Scientist: The binder covers a patch of aromatic and methionine side chains, edged by acidic loops, on an SRPBCC domain-containing protein from Microcella.

The target sequence is MTVIDVQKDTTALTLTFVAEFDAPVDRVWQLWADPRKLERWWGPPEWPATFTRHELHEGGTVNYHMTGPDGTIAGGWWTVTAVDAPRMLAFDDGFADDDGQPHPDMPVTSAVVTLEPVVEGRTRQTLVSTFPSLEVLEQLVGMGMEEGMRQAMSQADAILAEG

The starting nanobody is QVQLVESGGGLVQPGGSLRLSCAASRSILDLANTGWYRQAPGKERESVASHTIDGSTKYADSVKGRFTISRDNAKNTVYLQMNSLKPEDTAVYYCTTKVGPLAGESWGQGTQVTVSS

In silico complex, binder last:
């Protein structure tokens, strides 16, 4: 299994995913840094993702949306807060309205992704999401965020297998 | 995690009406796109109606003017009012929710609607 650990901490308000990939750090980094790869794993197959803006530098903006079978849009945005390529990416993560703008009434989470070599050709990825409140943490976990992230990491692993 | 339980299905004559309900086990509807899908025997699952977090609604062409999706966030419940039912509406109806890009879709177990004389 690609995801080797998931930890929920209701005191720190975090959800942590630890994954290991059979690929070197630079290739795992491209899963985040190449928007054509990112859109292949960020959304589930029935809700394909499209990344329309992908400015992966401190202060940069990422915009994307997922399109359901009936054309319903589920939009999202990131504000990139830190980049130390190829080892670390941090961003704020929020919901976008139908026009792609931040939805003012929806919660914003923050994420820190770190990539560490374990052995030659193998990378450990740690994704720490921090939530604004326990209520939001429990709501998003209750909506299947853990299972959604497990699926995303499995899709990412398939991309790496292609070379 | 969240459970969705549909109710209100049954046997009805052509021209009749049914109201489907979908109760969610958690307070989620203000964060979710919600909808109704149906699957008839031997056919692929199809979207019937959807309700976005922004309040927009969409309907399949085959049900426009006859079906109405609504929700009551205080009761954590989504509804599908089905009027002027036709034999072609016979299917298992599923309630769904979708929150953000990484939260999965949640589906109920389905409720059978049969339109027959």

Colleague: All structures here are modeled, so every effect on binding is a prediction, not a measurement. Numbering runs sequentially along each chain, without an antibody scheme. Swaps are always in the binder, and each design is compared with the template, the best so far.

Scientist: What about S50N+L102D+A103E? S50 in CDR2 hydrogen-bonds to target D70 and T72. In CDR3, L102 packs against target W42 and M149, and A103 grazes target M143, G144 and M145.

Colleague: That design is far less likely to bind, by the model, and has no reliable pose. Two new carboxylates in a greasy pocket would be costly to strip of water, a plausible cause.

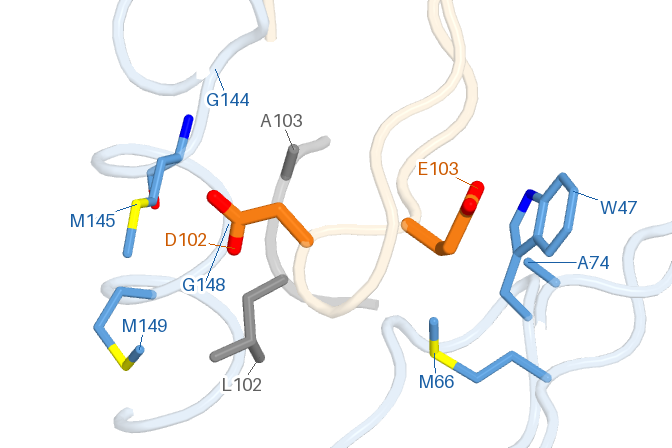
L102D and A103E near target M145 and M149, with old side chains gray, new ones orange and target residues blue. In every panel, a dashed line is a polar contact in that particular model; a bond that most other predictions lack is treated as absent in the text.

Scientist: And L31A+N33Y+V99A+L102F? In CDR1, L31 lies against target M106, P107 and Q139, and N33 against target T72. V99 meets target F95 and M143, and L102 sits by target W42.

Colleague: It ranks lower, and the model cannot place it with confidence. Trimming L31 may remove useful packing, but four simultaneous swaps leave the cause open.

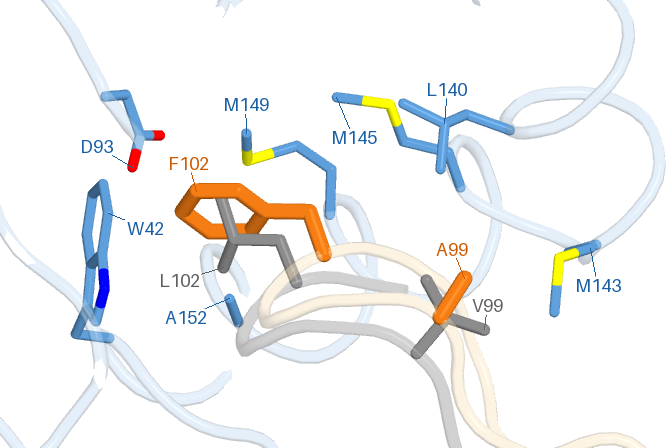
L102F and V99A with target W42, M143 and M149.

Scientist: S50Y+D54Y+K58N is all CDR2. S50 bonds to target D70 and T72, D54 bonds to target H103 near the like-charged target D98, and K58 bonds to the backbone of target G71.

Colleague: Binding is predicted to be weaker, with the docking uncertain. Three hydrogen-bonding residues change at once, and tyrosine may be too bulky for position 50.

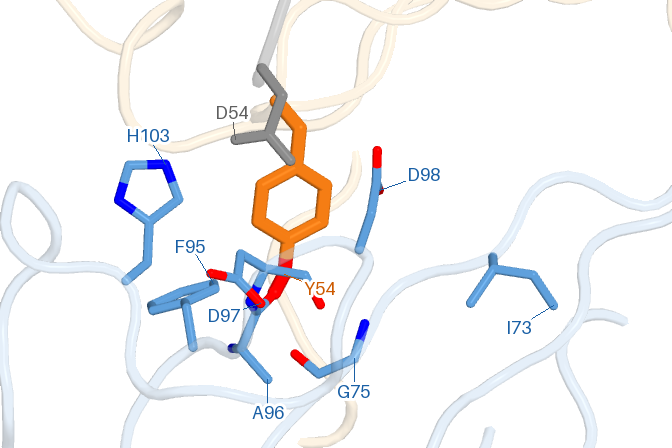
D54Y beside target D97, D98 and H103.

Scientist: How does L31I+N33S+E105Y fare? L31 touches target M106, P107 and Q139, and N33 target T72. E105 hydrogen-bonds to target W47 but sits near acidic target E46.

Colleague: The combination is computed to be unfavorable. No dependable pose shows why, though isoleucine branches closer to the backbone than leucine and might fit differently.

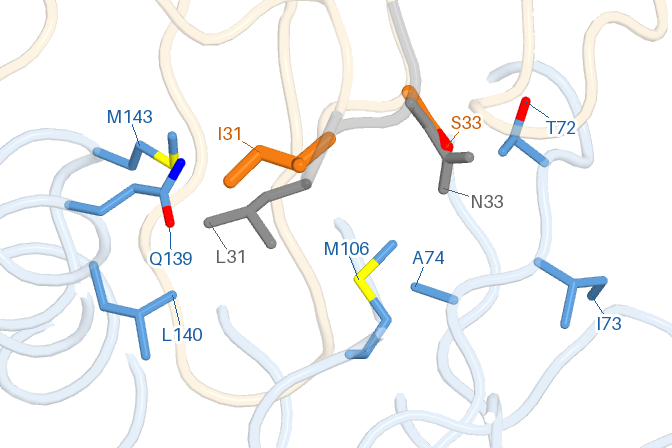
L31I and N33S near target T72, M106 and Q139.

Scientist: Take K58T+T97F+E105F. K58 reaches the target G71 backbone, T97 has no steady partner, and E105 bonds to target W47.

Colleague: The model makes this one less likely to bind and leaves its position unresolved. Threonine may be too short to replace lysine's bond, or a ring at 97 may crowd the base of CDR3.

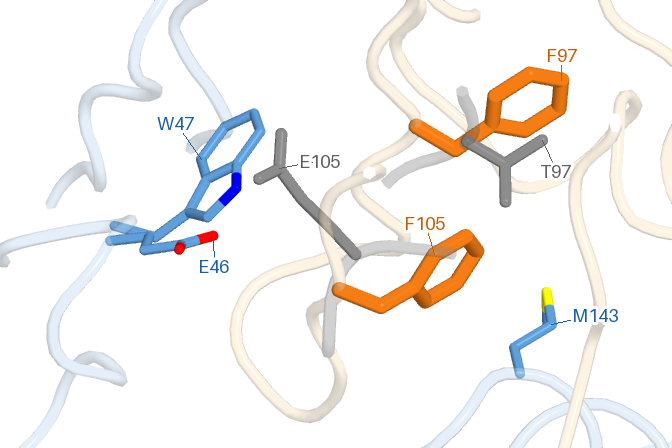
E105F and T97F with target E46, W47 and M143.

Scientist: What of I28A+G100Y+G104A+E105F? I28 rests on target M143, G100 skims target M66 and F95, G104 makes a backbone bond with target G144, and E105 bonds to target W47.

Colleague: It ranks about level, so the template stays. Y100 packs among target Y64, M66 and F95, bonding to Y64 and the target G94 backbone. A28 still touches target M143, A104 keeps the backbone bond, and F105 lies on target E46 and W47. V99 loses target F95, however, so gains and losses may cancel.

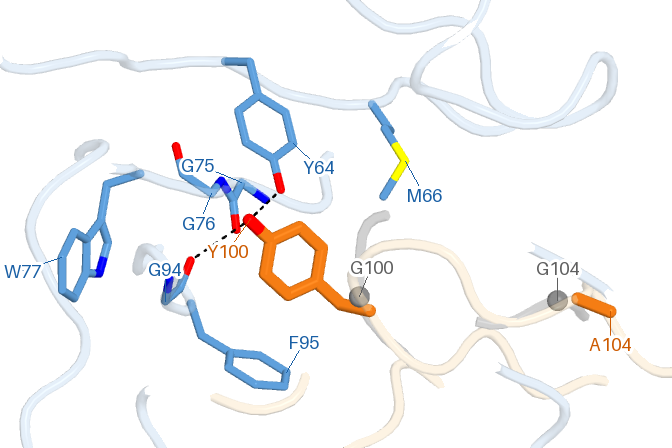
G100Y and G104A with target Y64, M66, G94 and F95.

Scientist: And D30K+A32S+S50I+G100S? D30 brushes target M106 and Q139, A32 has no stable contact, S50 bonds to target D70 and T72, and G100 is just within reach of target M66 and F95.

Colleague: It is predicted to bind more weakly, and no convincing pose emerges. Isoleucine at 50 may crowd that polar loop, although the other swaps could contribute.

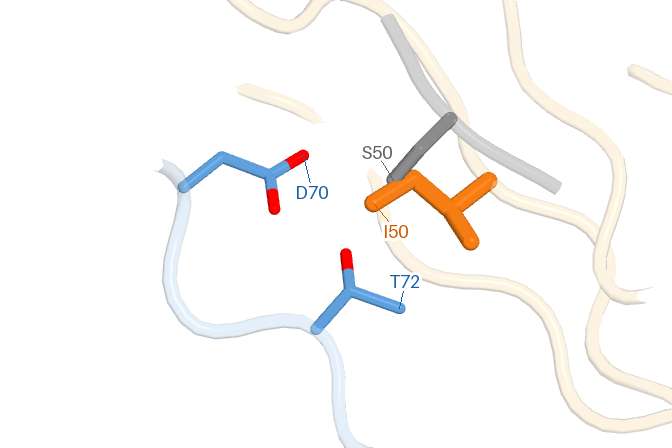
S50I beside target D70 and T72.

Scientist: Consider S27T+L102Y+G104S. The S27 backbone bonds to target Q139, L102 packs on target W42 and M149, and the G104 backbone pairs with target G144.

Colleague: Predicted binding is essentially unchanged. T27 keeps its bond, but S104 loses the backbone pairing. Y102 hydrogen-bonds to target D93 in place of leucine's packing, apparently an even trade overall.

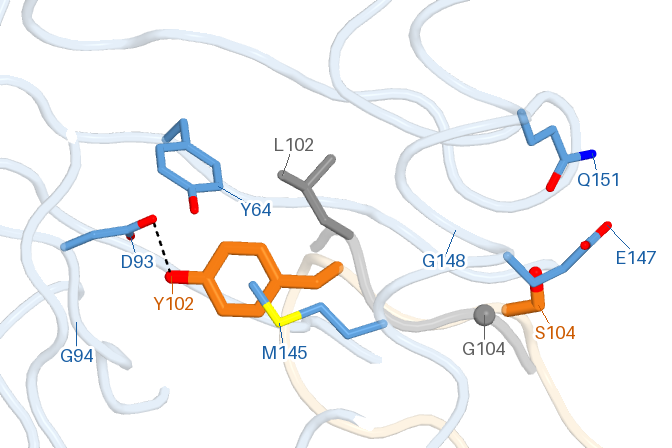
L102Y and G104S near target D93, M145 and G148.

Scientist: What happens with R26K+L31V+D54A+A103R? R26 lies on target G142, L31 on target M106, P107 and Q139, D54 bonds to target H103, and A103 grazes target M143 through M145.

Colleague: This ranks lower, without a trustworthy pose. Valine shortens the reach of position 31, and arginine may be too large beside the target helix.

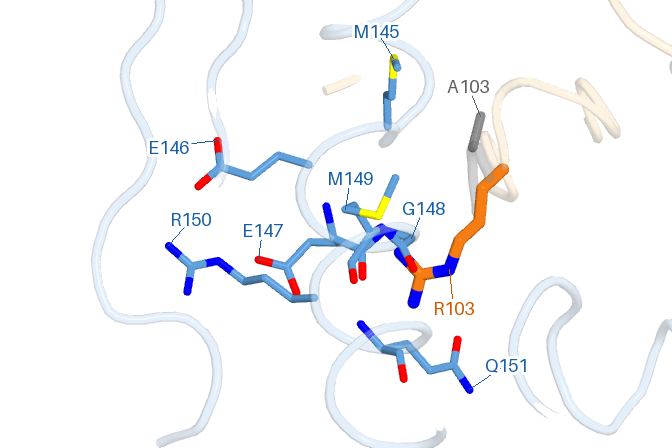
A103R laid onto the earlier design's pose, near target M145, E147 and G148.

Scientist: And D30F+D54T+G104E? D30 lightly touches target M106 and Q139, D54 bonds to target H103, and G104 to the target G144 backbone.

Colleague: By the model it is less likely to bind, and its placement is unclear. Glutamate may fit poorly where two backbones approach closely, but that is conjecture.

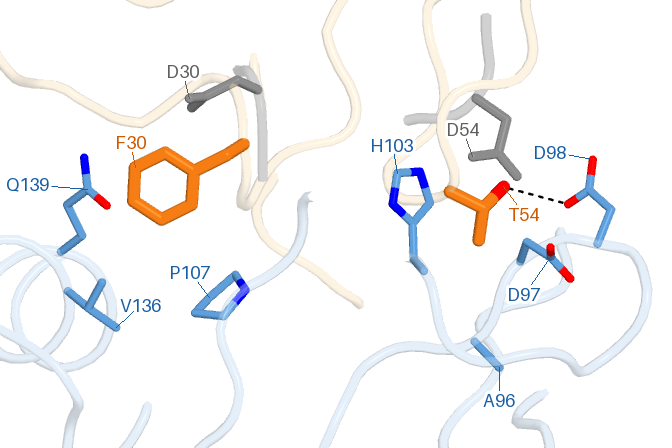
D54T and D30F near target D98, H103 and Q139.

Scientist: How about L31T+N33P+L102Y? L31 contacts target M106, P107 and Q139, N33 target T72, and L102 target W42 and M149.

Colleague: These swaps are computed to be unfavorable, with no settled pose. Y102 was tolerated in another combination, so suspicion falls on CDR1, where threonine removes hydrophobic surface and proline restricts the backbone.

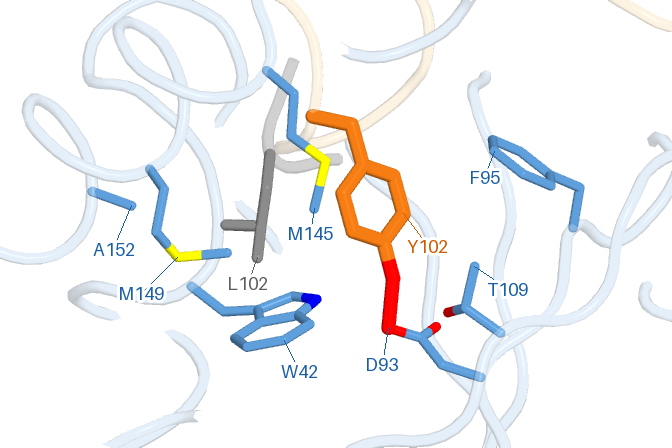
L102Y with target W42, D93 and M149.

Scientist: Then S27D+A32I+S50A+K98R? S27 has its backbone bond to target Q139, A32 lacks a steady partner, S50 bonds to target D70 and T72, and K98 lies along target W47.

Colleague: The ranking hardly moves. D27 and R98 preserve the old contacts, and I32 reaches target M143, while V99 loses target F95. A50 gives up serine's bonds, suggesting that smallness matters more there than the hydroxyl.

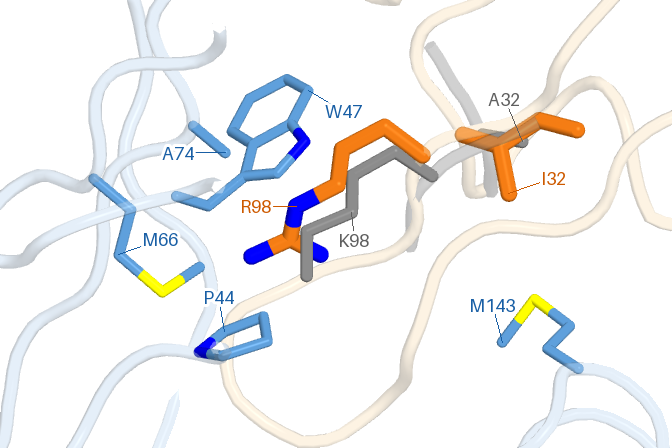
K98R and A32I with target W47, M66 and M143.

Scientist: What about S56R+K98F+L102F? S56 only skirts target D98, K98 rests on target W47, and L102 on target W42 and M149.

Colleague: This design is predicted to bind much more tightly and becomes the template. R56 forms a salt bridge with target D98. F98 packs against target P44, W47, M66 and A74, and F102 against target W42, G148, M149 and A152, although G104 loses its backbone bond. The rings probably fill hydrophobic hollows while arginine complements the acidic rim. No swap earns the credit alone, and L102F also appeared in a lower-ranking design.

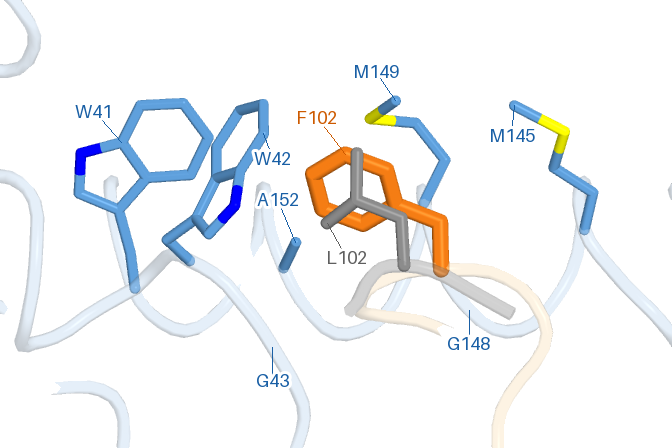
L102F among target W41, W42, M149 and A152.

Scientist: On that template, what does N33Y+I53F+V99A+A103S do? N33 now only brushes target T72, I73 and A74. I53 packs on target H103 and M106, V99 on target F95 and M143, and A103 grazes target L140, M143 and M145.

Colleague: It ranks higher and takes over as the template. Y33 packs on target W47, D70 and T72 and hydrogen-bonds to D70. F53 turns to target W47, A74 and F95, A99 keeps target M143, and S103 makes only slight contact. L29 also gains target P107. The rings seem to extend the aromatic cluster, with alanine perhaps making room. N33Y and V99A were in a lower-ranking design too, so context apparently matters.

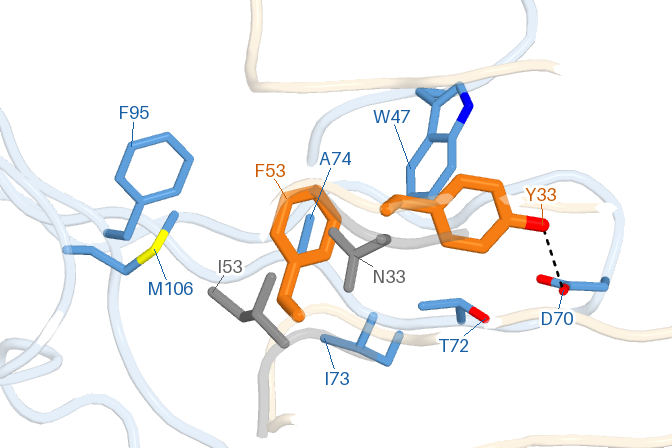
I53F and N33Y with target W47, D70, T72 and F95.

Scientist: And T52R+F53L+D54N+A99S? T52 touches target T72, F53 target W47, A74 and F95, and A99 target M143. D54 remains close to target D98.

Colleague: Predicted binding is much weaker. R52 gains a salt bridge to target D98, N54 touches target H103, and S99 stays on target M143. But L53 leaves the aromatic cluster for target M106, and CDR1 loses bonds to target Q139. Better charge pairing seemingly cannot repay those losses.

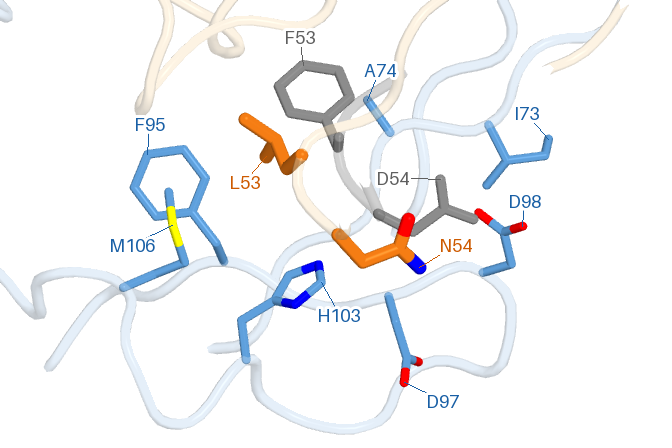
F53L and D54N near target F95, D98, H103 and M106.

Scientist: What of L29G+Y33F+K58R? L29 packs on target P107, Q139 and L140. Y33 packs on target W47, D70 and T72 and bonds to D70, whose backbone also accepts a bond from K58.

Colleague: The result is computed to be strongly unfavorable. R58 retains its bond and F33 its packing, but the hydroxyl bond to target D70 is gone. G29 scarcely reaches target Q139, and I28 and F53 lose contacts too. The missing hydroxyl and a looser CDR1 could both be responsible.

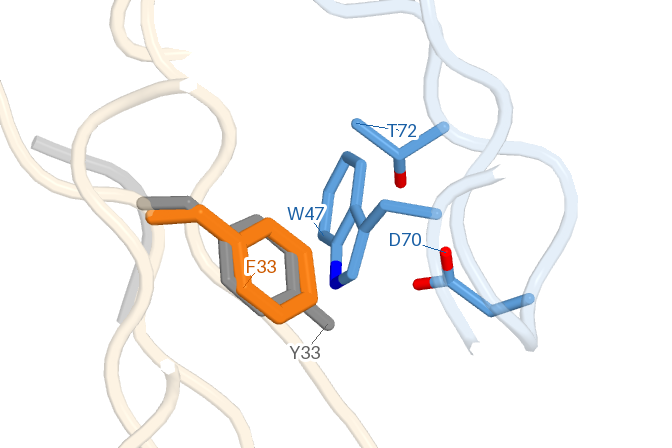
Y33F with target W47, D70 and T72.

Scientist: How does S27N+A32Y+D54G+E105L compare? S27 bonds to target Q139 and A32 touches target M143. D54 and E105 sit near like charges, target D98 and E46.

Colleague: It is less likely to bind, by the model. N27 bonds to target Q139 through its backbone, Y32 reaches target F95 and M106, G54 grazes target H103, and L105 rests on target E46. Both charge conflicts disappear, yet I28 loses its bond to target Q139 and L29 its contact with target P107. The tyrosine may displace CDR1.

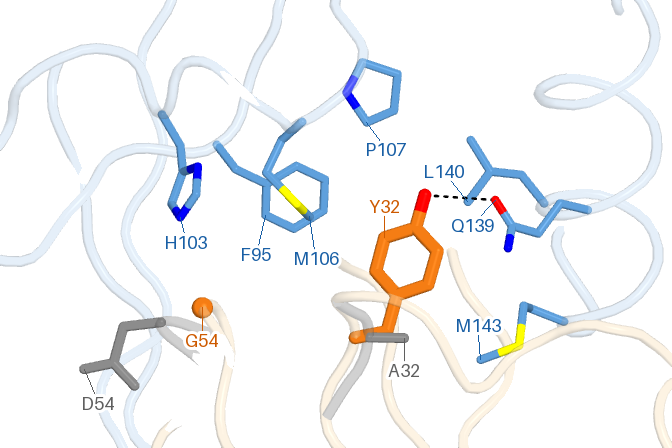
A32Y and D54G near target F95, H103, M106 and M143.

Scientist: And L29A+K58N+F102L? L29 lies on target P107, Q139 and L140, K58 bonds to the target D70 backbone, and F102 contacts target W41, W42, G148, M149 and A152.

Colleague: That ranks lower. A29 and N58 keep only glancing contacts, and L102 retains just target W42 and M149. All three side chains shrink, probably leaving the interface underfilled.

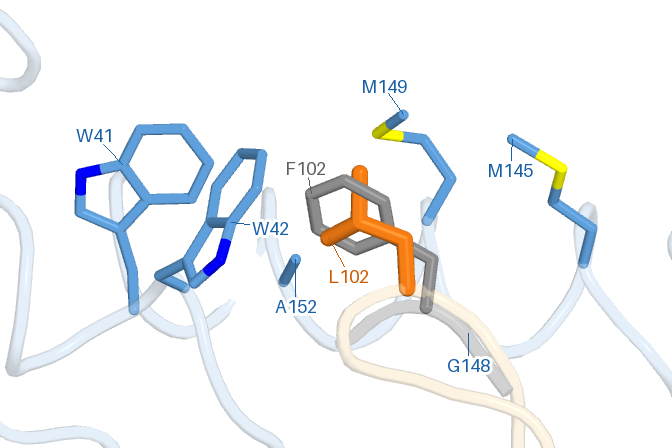
F102L among target W41, W42, M149 and A152.

Scientist: Which design is best overall?

Colleague: The one carrying S56R+K98F+L102F and N33Y+I53F+V99A+A103S. It ranks far above the start, with a confidently predicted interface.

Its sequence is QVQLVESGGGLVQPGGSLRLSCAASRSILDLAYTGWYRQAPGKERESVASHTFDGRTKYADSVKGRFTISRDNAKNTVYLQMNSLKPEDTAVYYCTTFAGPFSGESWGQGTQVTVSS

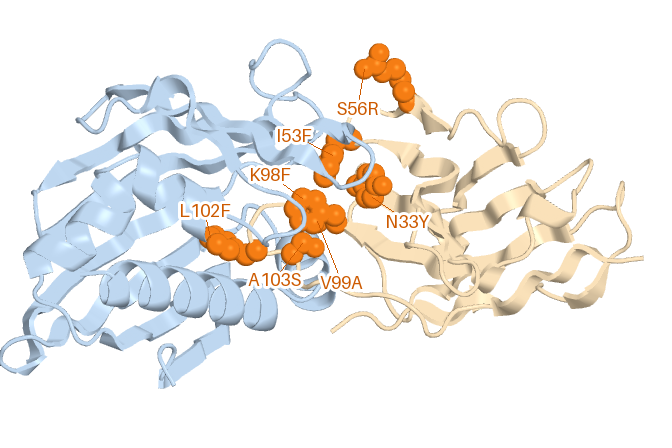
The whole final complex, with the target pale blue, the binder pale orange and side chains that differ from the start as orange spheres.

Scientist: So what does this target want from a binder?

Colleague: The predictions favor aromatic rings in its hydrophobic center: binder F53 and F98 around target W47, and binder F102 against target W42 and M149. At the acidic rim they favor binder Y33 and K58 bonding to target D70, and binder R56 pairing with target D98. They also favor leucines at binder 29 and 31, near target P107 and M106, and small residues at binder 50, 99 and 103.

They disfavor acids at binder 102 and 103, bulk at 50, and shrinking 29, 53 or 102. Removing like charges brings no predicted gain in designs that also lose packing. Since every swap came with others, these preferences are inferences from combinations.